Scientist: How can a nanobody grip a helical surface where aromatic side chains lie among charged and polar ones? The target is a nucleotidyl transferase of the AbiEii/AbiGii toxin family, from Enterobacterales.

Target: MVIPIRWSCVKTLNEVMCDKLVSLVATTKYIRYRDLWDLPWLIQQNATYDIDLIRKKIQDYRIPNYDDLLAQRIQSIDRVVGDGSFSAEMRRFLPQAVFDRTLGREAFSQYLSSELKALLSALQQALKGEGGKVPFVM

Starting nanobody: QVQLQESGGGLVQPGGSLRLSCAASGFTFDIYIMRWYRQAPGEEREFVAFINDFFGTINYADSVKGRFTISRDNGKNTLYLQMNSLKPEDTAVYFCVARDVGGRNSWGQGTQVTVSS

The predicted pose of the binder on its target:
Amino acid sequence: MVIPIRWSCVKTLNEVMCDKLVSLVATTKYIRYRDLWDLPWLIQQNATYDIDLIRKKIQDYRIPNYDDLLAQRIQSIDRVVGDGSFSAEMRRFLPQAVFDRTLGREAFSQYLSSELKALLSALQQALKGEGGKVPFVM
Amino acid sequence: QVQLQESGGGLVQPGGSLRLSCAASGFTFDIYIMRWYRQAPGEEREFVAFINDFFGTINYADSVKGRFTISRDNGKNTLYLQMNSLKPEDTAVYFCVARDVGGRNSWGQGTQVTVSS
């Protein structure tokens, strides 16, 4: 008999979104290219994030300068989305047809940059202690 | 300039069906995320459905899942909403919305749907 591990180990899409919002911002050694793709995709899946969980993760991982890193990430989004390294990394994982309709088109990179900047800016506002909803609809 | 024109609304009895259309012009249709919203009298606009061709994703509000179907025909620059099993609470003005790659929404003028016996 196999115990259903998924009940105790499966992260919700909301939890995954929280993890990626922390790691995309806080990882400075390299760019987490998969998170640039995954976060807009998670929004398309109606994922939302819990601001209190993000605050707890920031504290637990000891990221006291998260606000500064977040501001820097917002400023860098256009550059990292447009980086040939991003396209090269994602090409390894995407079927050719998917790549051609997405990263093969400048319009998709513009869409991705706009969505990521909107998401990170909303997070920035929420972290100022205002609380409240994060109504992010695609 | 983005131009959106809804059609296909009307009066229908509970349990009936309607198909809404949204004719789009003034832009490259296939790069826009297309949505339907609705607004009942005295209420805020409510999300109904979206279709995103980049990711190949479609999503619905819980209140319409299984009854409504969003689709698009890029050859005709037209967005559709097939509404089946209509209920009185579906009574609203239905809006076509196009979101461009910069995140700006453009709204149609709306088409009235009334579900009443």
């Amino acid at each position: 008999m196999v115990i259903p591990i998924r009940w105790s180990c499966v992260k919700t899409l909301n939890e995954v979104m929280c993890d990626k919002l922390v790691s995309l911002v806080a990882t400075t050694k390299y760019i987490r290219y998969r998170d640039l793709w995954d976060l807009p995709w998670l929004i398309q899946q109606n994922a939302t994030y819990d601001i209190d969980l993000i605050r707890k993760k920031i504290q637990d991982y000891r990221i006291p300068n998260y606000d500064d890193l977040l501001a820097q990430r917002i400023q860098s989004i256009d550059r990292v989305v447009g980086d040939g390294s991003f396209s090269a990394e994602m090409r390894r994982f995407l079927p050719q047809a998917v790549f051609d309709r997405t990263l093969g088109r400048e319009a998709f990179s513009q869409y991705l940059s706009s969505e990521l900047k909107a998401l990170l800016s909303a997070l920035q506002q929420a972290l100022k202690g205002e609380g409240g909803k994060v109504p992010f609809v695609m | 300039q983005v131009q959106l024109q809804e059609s296909g609304g009307g009066l229908v009895q509970p349990g009936g069906s309607l198909r809404l259309s949204c004719a789009a012009s003034g832009f490259t249709f296939d790069i826009y995320i297309m949505r339907w919203y609705r607004q009942a009298p005295g209420e805020e606009r409510e999300f109904v459905a979206f279709i995103n061709d980049f990711f190949g994703t479609i999503n619905y509000a819980d209140s319409v899942k299984g009854r409504f179907t969003i689709s698009r025909d890029n050859g005709k620059n037209t967005l559709y909403l097939q509404m089946n099993s209509l209920k009185p609470e579906d009574t609203a003005v239905y809006f076509c919305v196009a979101r461009d790659v910069g995140g700006r929404n453009s709204w149609g003028q709306g088409t009235q749907v009334t579900v009443s016996s």

Colleague: It must cover the greasy parts while giving the polar groups partners. All the effects we discuss are computed from predicted structures of the interface, not measured. Numbering is sequential along each chain, and edited residues are always the binder's.

Scientist: Starting from that design, how would you classify the predicted effect of p.Phe50Asp, p.Asp53Ser and p.Phe55Met on affinity?

Colleague: Strongly detrimental, with no reliable pose. Phe50 originally lies against target Gln44, Asp53 makes a backbone hydrogen bond with target Arg101, and Phe55 nestles among target Trp37, Pro40, Trp41, Gln44, Phe108 and Tyr111. Losing two rings plausibly costs much nonpolar contact.

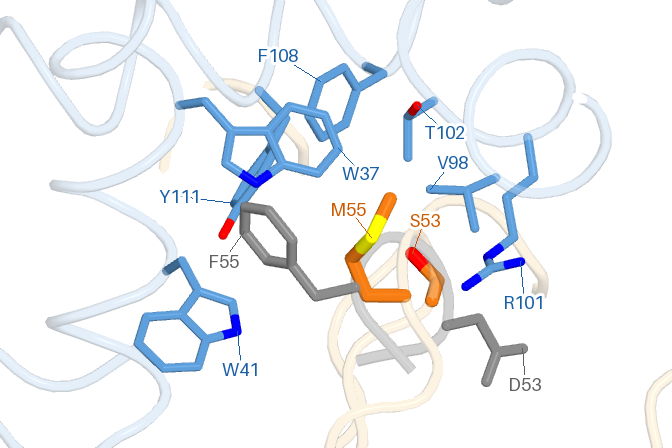
p.Phe55Met and p.Asp53Ser overlaid on the earlier pose near target Trp37, Trp41 and Arg101, with old side chains gray, new ones orange and target residues blue. The close-ups each come from a single predicted structure, whose polar contacts are dashed; the discussion ignores those that don't recur across predictions.

Scientist: Would p.Phe29Asp, p.Asn52His, p.Arg104Asn and p.Asn105Asp likely compromise the hold?

Colleague: Yes, it is predicted to weaken. Asp29 gains a backbone hydrogen bond with target Arg105, but binder Asp30 loses its salt bridge there. His52 keeps Asn52's hydrogen bond to target Tyr111 and drops the one to Gln44. Positions 104 and 105 make no lasting contact either way.

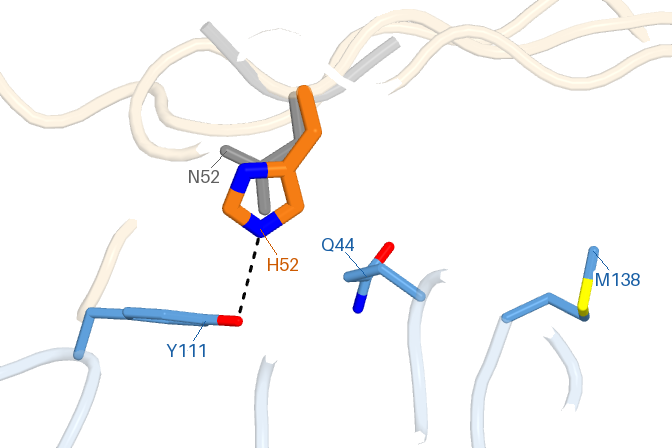
p.Asn52His beside target Gln44, Tyr111 and Met138.

Scientist: How does predicted binding shift with p.Gly56Glu, p.Val101Ser and p.Gly102Ala?

Colleague: Downward. Glu56 gains a salt bridge to target Arg101. Ser101 hydrogen-bonds to target Gln110 but gives up valine's contact with Tyr111, and Ala102 loses glycine's backbone bond to target Ser114. Those CDR3 losses may outweigh the gain.

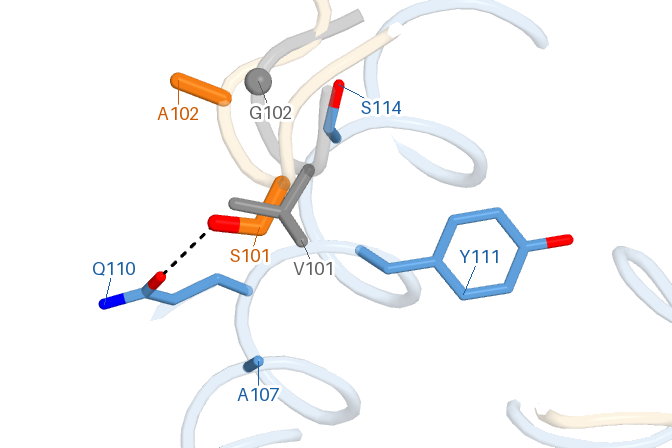
p.Val101Ser and p.Gly102Ala near target Gln110, Tyr111 and Ser114.

Scientist: How does a variant with p.Phe54Leu, p.Val101Trp and p.Gly102Tyr compare with the working design?

Colleague: It falls far short in predicted affinity, and its placement is uncertain. Phe54 normally touches target Ala107, Phe108 and Tyr111. Leucine may fill that space poorly, or two large rings may crowd CDR3.

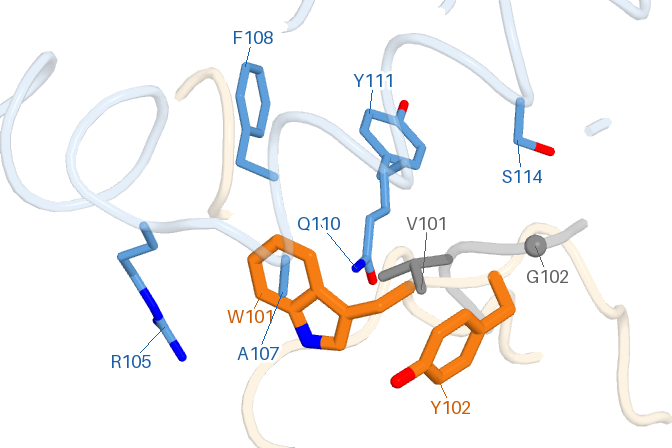
p.Val101Trp and p.Gly102Tyr near target Ala107, Gln110, Tyr111 and Ser114.

Scientist: Is p.Asp30Glu alone predicted to be enhancing, neutral or detrimental?

Colleague: Detrimental. The charge is unchanged, yet this longer CDR1 side chain loses the salt bridge to target Arg105 and only grazes Ala107. Binder Ile31, Asp53 and Gly102 also lose contacts, suggesting a shifted fit.

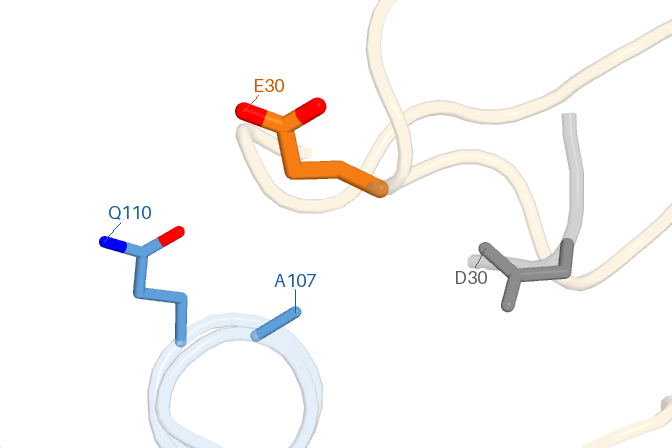
p.Asp30Glu near target Ala107 and Gln110, with the old binder overlaid on the new pose.

Scientist: Would p.Gly56Glu by itself loosen the modelled grip?

Colleague: Unlikely; it would probably tighten. Glycine scarcely reaches target Arg101, whereas glutamate lies along it and pairs with its positive charge, apparently outweighing binder Asp53's lost backbone bond. This becomes the working design, and it suggests that the CDR3 edits caused the earlier setback with Glu56.

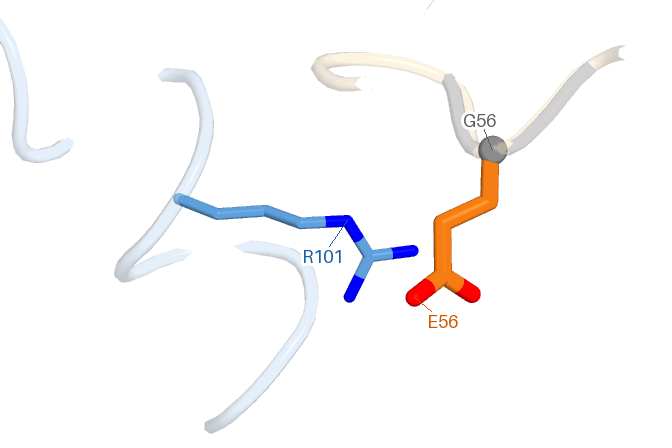
p.Gly56Glu beside target Arg101.

Scientist: Which way does binding move with p.Phe50Trp, p.Asn52Ser, p.Asn59Arg and p.Arg99Ser?

Colleague: Sharply downward in the prediction, with no dependable pose. Phe50, Asn52 and Asn59 all meet target Gln44, and Arg99 forms a salt bridge with target Glu115. Disturbing so many partners together may be too much.

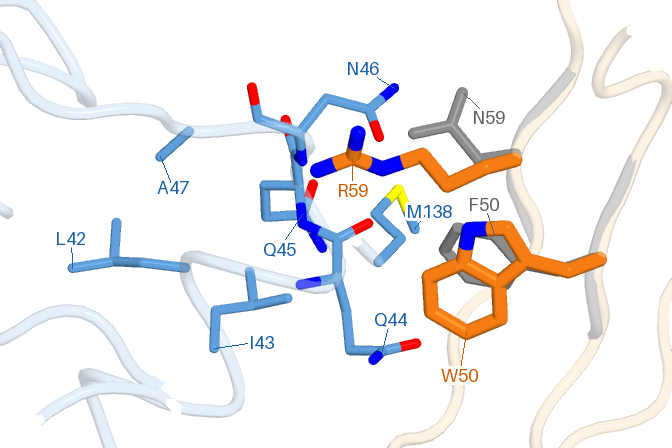
p.Phe50Trp and p.Asn59Arg overlaid on the earlier pose near target Gln44, Asn46 and Met138.

Scientist: Where do p.Asp30Glu, p.Asn59His and p.Gly103Leu stand against the working design?

Colleague: Far below it in expected affinity, without a trustworthy pose. The replaced residues supply the salt bridge to target Arg105 and hydrogen bonds to target Gln44, Asn46 and Ser114. Glu30 is a suspect, given its result alone.

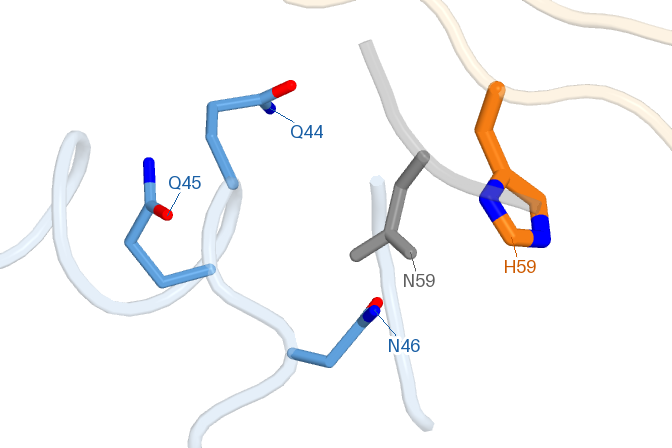
p.Asn59His near target Gln44, Gln45 and Asn46.

Scientist: How would you class p.Asn52His with p.Asn59His and p.Gly103Leu?

Colleague: As strongly detrimental to predicted affinity, again with no settled pose. Asp30 is intact, so Glu30 is not needed for such a drop. Replacing both asparagines that hydrogen-bond to target Gln44 might contribute.

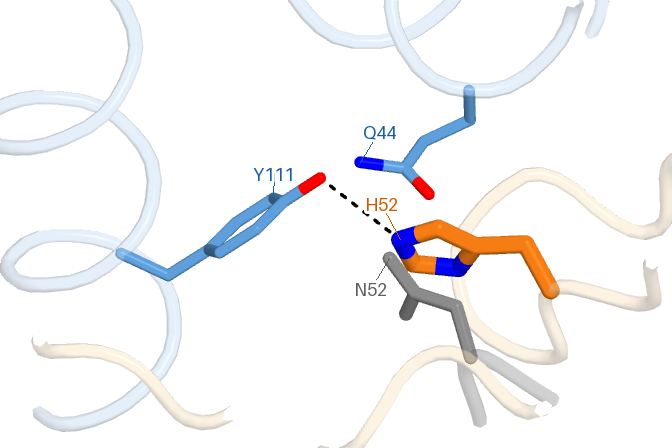
p.Asn52His beside target Gln44 and Tyr111.

Scientist: Would p.Arg35Leu, p.Arg99Ile and p.Val101His put the hold at risk?

Colleague: Yes, it is expected to weaken greatly, and the arrangement is unresolved. Arg35 touches target Met138, Arg99 pairs with Glu115, and Val101 rests against Ala107, Gln110 and Tyr111. Removing two charges and making a nonpolar contact more polar could each matter.

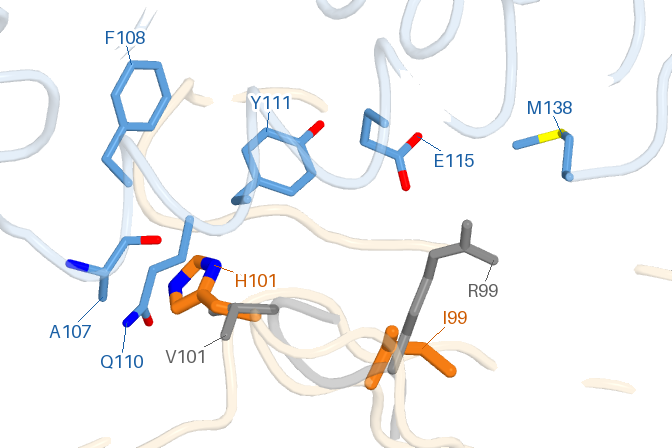
p.Val101His and p.Arg99Ile overlaid on the earlier pose near target Ala107, Tyr111 and Glu115.

Scientist: Does predicted binding shift with p.Ile33Leu, p.Asn59His, p.Gly102Ser and p.Gly103Leu?

Colleague: It shifts upward, and all four edits enter the working design. Leu33 retains contact with target Tyr111, while His59 trades hydrogen bonds for contact with Asn46. Positions 102 and 103 lose their backbone bonds to target Ser114, and binder Arg99 loses its salt bridge, but Leu103 now covers target Tyr111, Ser114 and Glu115. That added surface may compensate. The contacts don't explain why His59 and Leu103 fare so differently here.

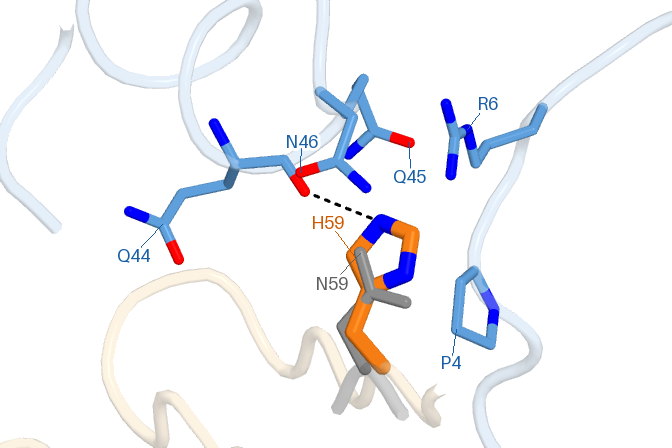
p.Asn59His near target Arg6, Gln44 and Asn46.

Scientist: How do p.Phe50Tyr, p.Asn52Ser and p.Leu103Lys measure up to that design?

Colleague: They fall well short in modelled affinity, leaving the pose in doubt. Tyrosine adds a hydroxyl to a ring touching target Gln44 and Met138, serine may be too short for Asn52's hydrogen bonds, and lysine puts charge in Leu103's place. Any could be responsible.

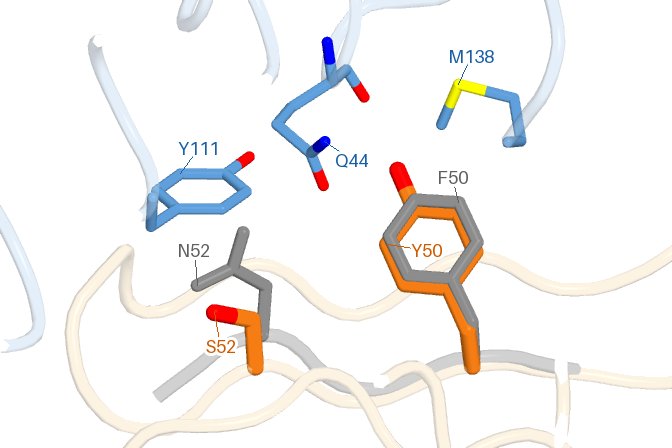
p.Phe50Tyr and p.Asn52Ser overlaid on the earlier pose near target Gln44, Tyr111 and Met138.

Scientist: What is the predicted effect of p.Leu33Ala, p.His59Asn and p.Leu103Gly?

Colleague: Strongly detrimental, with no convincing pose. Two edits restore starting residues, but both leucines touching target Tyr111 disappear. Uncovering that ring is a plausible cause.

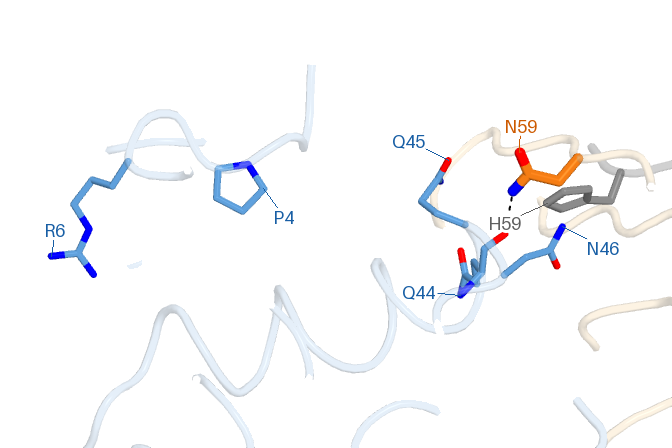
p.His59Asn near target Arg6, Gln44 and Asn46.

Scientist: Would p.Phe29Asn, p.Asp30Glu and p.Asn52His likely weaken the hold?

Colleague: Unlikely; it is predicted to tighten greatly, and all three are carried forward. Position 29 still has no stable contact. Glu30 now keeps the salt bridge to target Arg105 and adds Ala107. His52 gives up the hydrogen bond to target Gln44 but both leans on and hydrogen-bonds to Tyr111. Binder Tyr32 also meets that ring, while Ile31, Leu33 and His59 lose contacts. Glu30 and His52 appeared in weaker variants, so their value seems to depend on their surroundings.

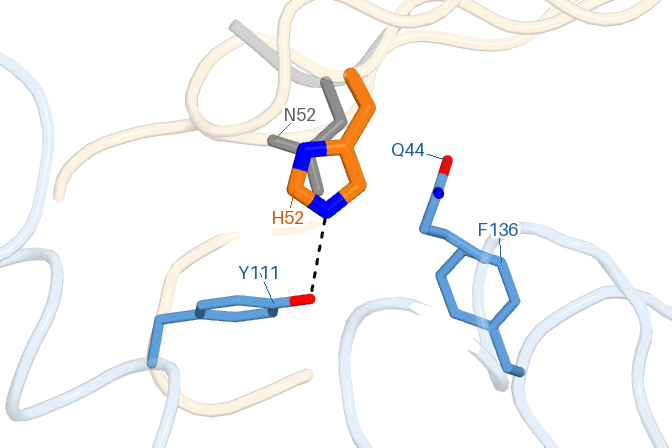
p.Asn52His beside target Gln44, Tyr111 and Phe136.

Scientist: How, if at all, does p.Leu103Pro shift predicted binding?

Colleague: Steeply downward. Leucine touches target Ser114 and Glu115, but proline reaches only Ser114. Binder Val101 also loses target Tyr111, and binder Thr57 loses Gln44. Proline's constrained backbone may reshape CDR3 and unsettle the wider interface.

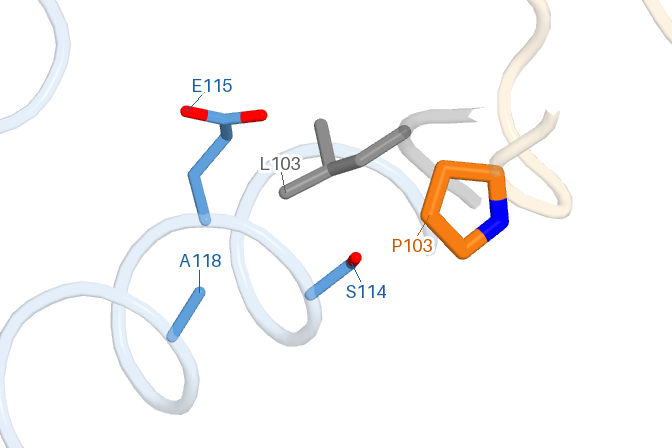
p.Leu103Pro near target Ser114, Glu115 and Ala118.

Scientist: How does the variant with p.Asp53Glu, p.Phe54Tyr and p.Arg99Tyr compare?

Colleague: It falls short of the working design in expected affinity. Glu53 gains a salt bridge to target Arg105, but Tyr54 loses Phe54's contact with Ala107 and backbone bond to Arg101. Tyr99 finds no steady partner, and binder Thr57 loses its hydrogen bond to target Gln44. The new charge pair apparently cannot compensate.

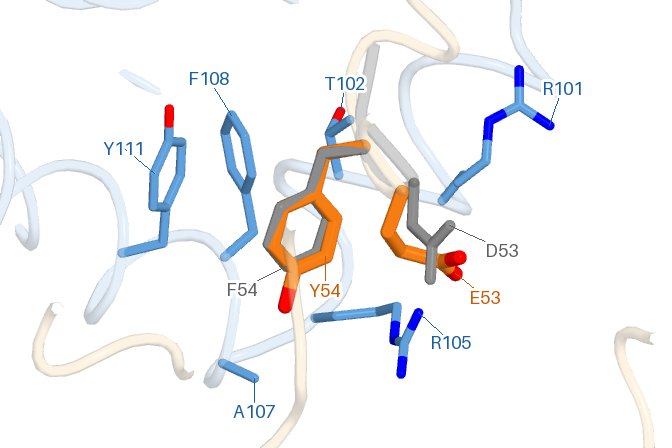
p.Phe54Tyr and p.Asp53Glu near target Arg101, Arg105, Ala107 and Tyr111.

Scientist: Which design is best overall?

Colleague: The one carrying p.Phe29Asn, p.Asp30Glu, p.Ile33Leu, p.Asn52His, p.Gly56Glu, p.Asn59His, p.Gly102Ser and p.Gly103Leu. It is predicted to bind far better than the start, with a confidently modelled interface.

Final nanobody: QVQLQESGGGLVQPGGSLRLSCAASGFTNEIYLMRWYRQAPGEEREFVAFIHDFFETIHYADSVKGRFTISRDNGKNTLYLQMNSLKPEDTAVYFCVARDVSLRNSWGQGTQVTVSS

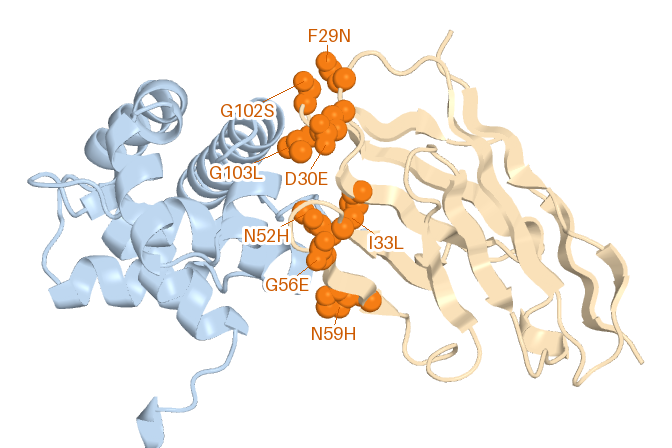
The final complex, with the target pale blue, the binder pale orange and side chains that differ from the start as orange spheres.

Scientist: So what does this target want from a binder?

Colleague: The predictions favor an aromatic core with acidic neighbors. Binder Phe54 and Phe55 cover the patch formed by target Trp37, Trp41, Phe108 and Tyr111, while Tyr32, His52 and Val101 also meet Tyr111. Binder Phe50 and Thr57 engage target Gln44, and Leu103 covers target Ser114 and Glu115. Glu56 pairs with target Arg101, the clearest gain from a single edit. An acid at binder position 30 suits target Arg105, though the better length depends on context.

The predictions disfavor proline at binder position 103. Every variant replacing Phe50, Phe54, Phe55 or Val101 also fares worse, although always alongside other edits. Above all, they argue against giving up nonpolar contact merely to add a polar bond.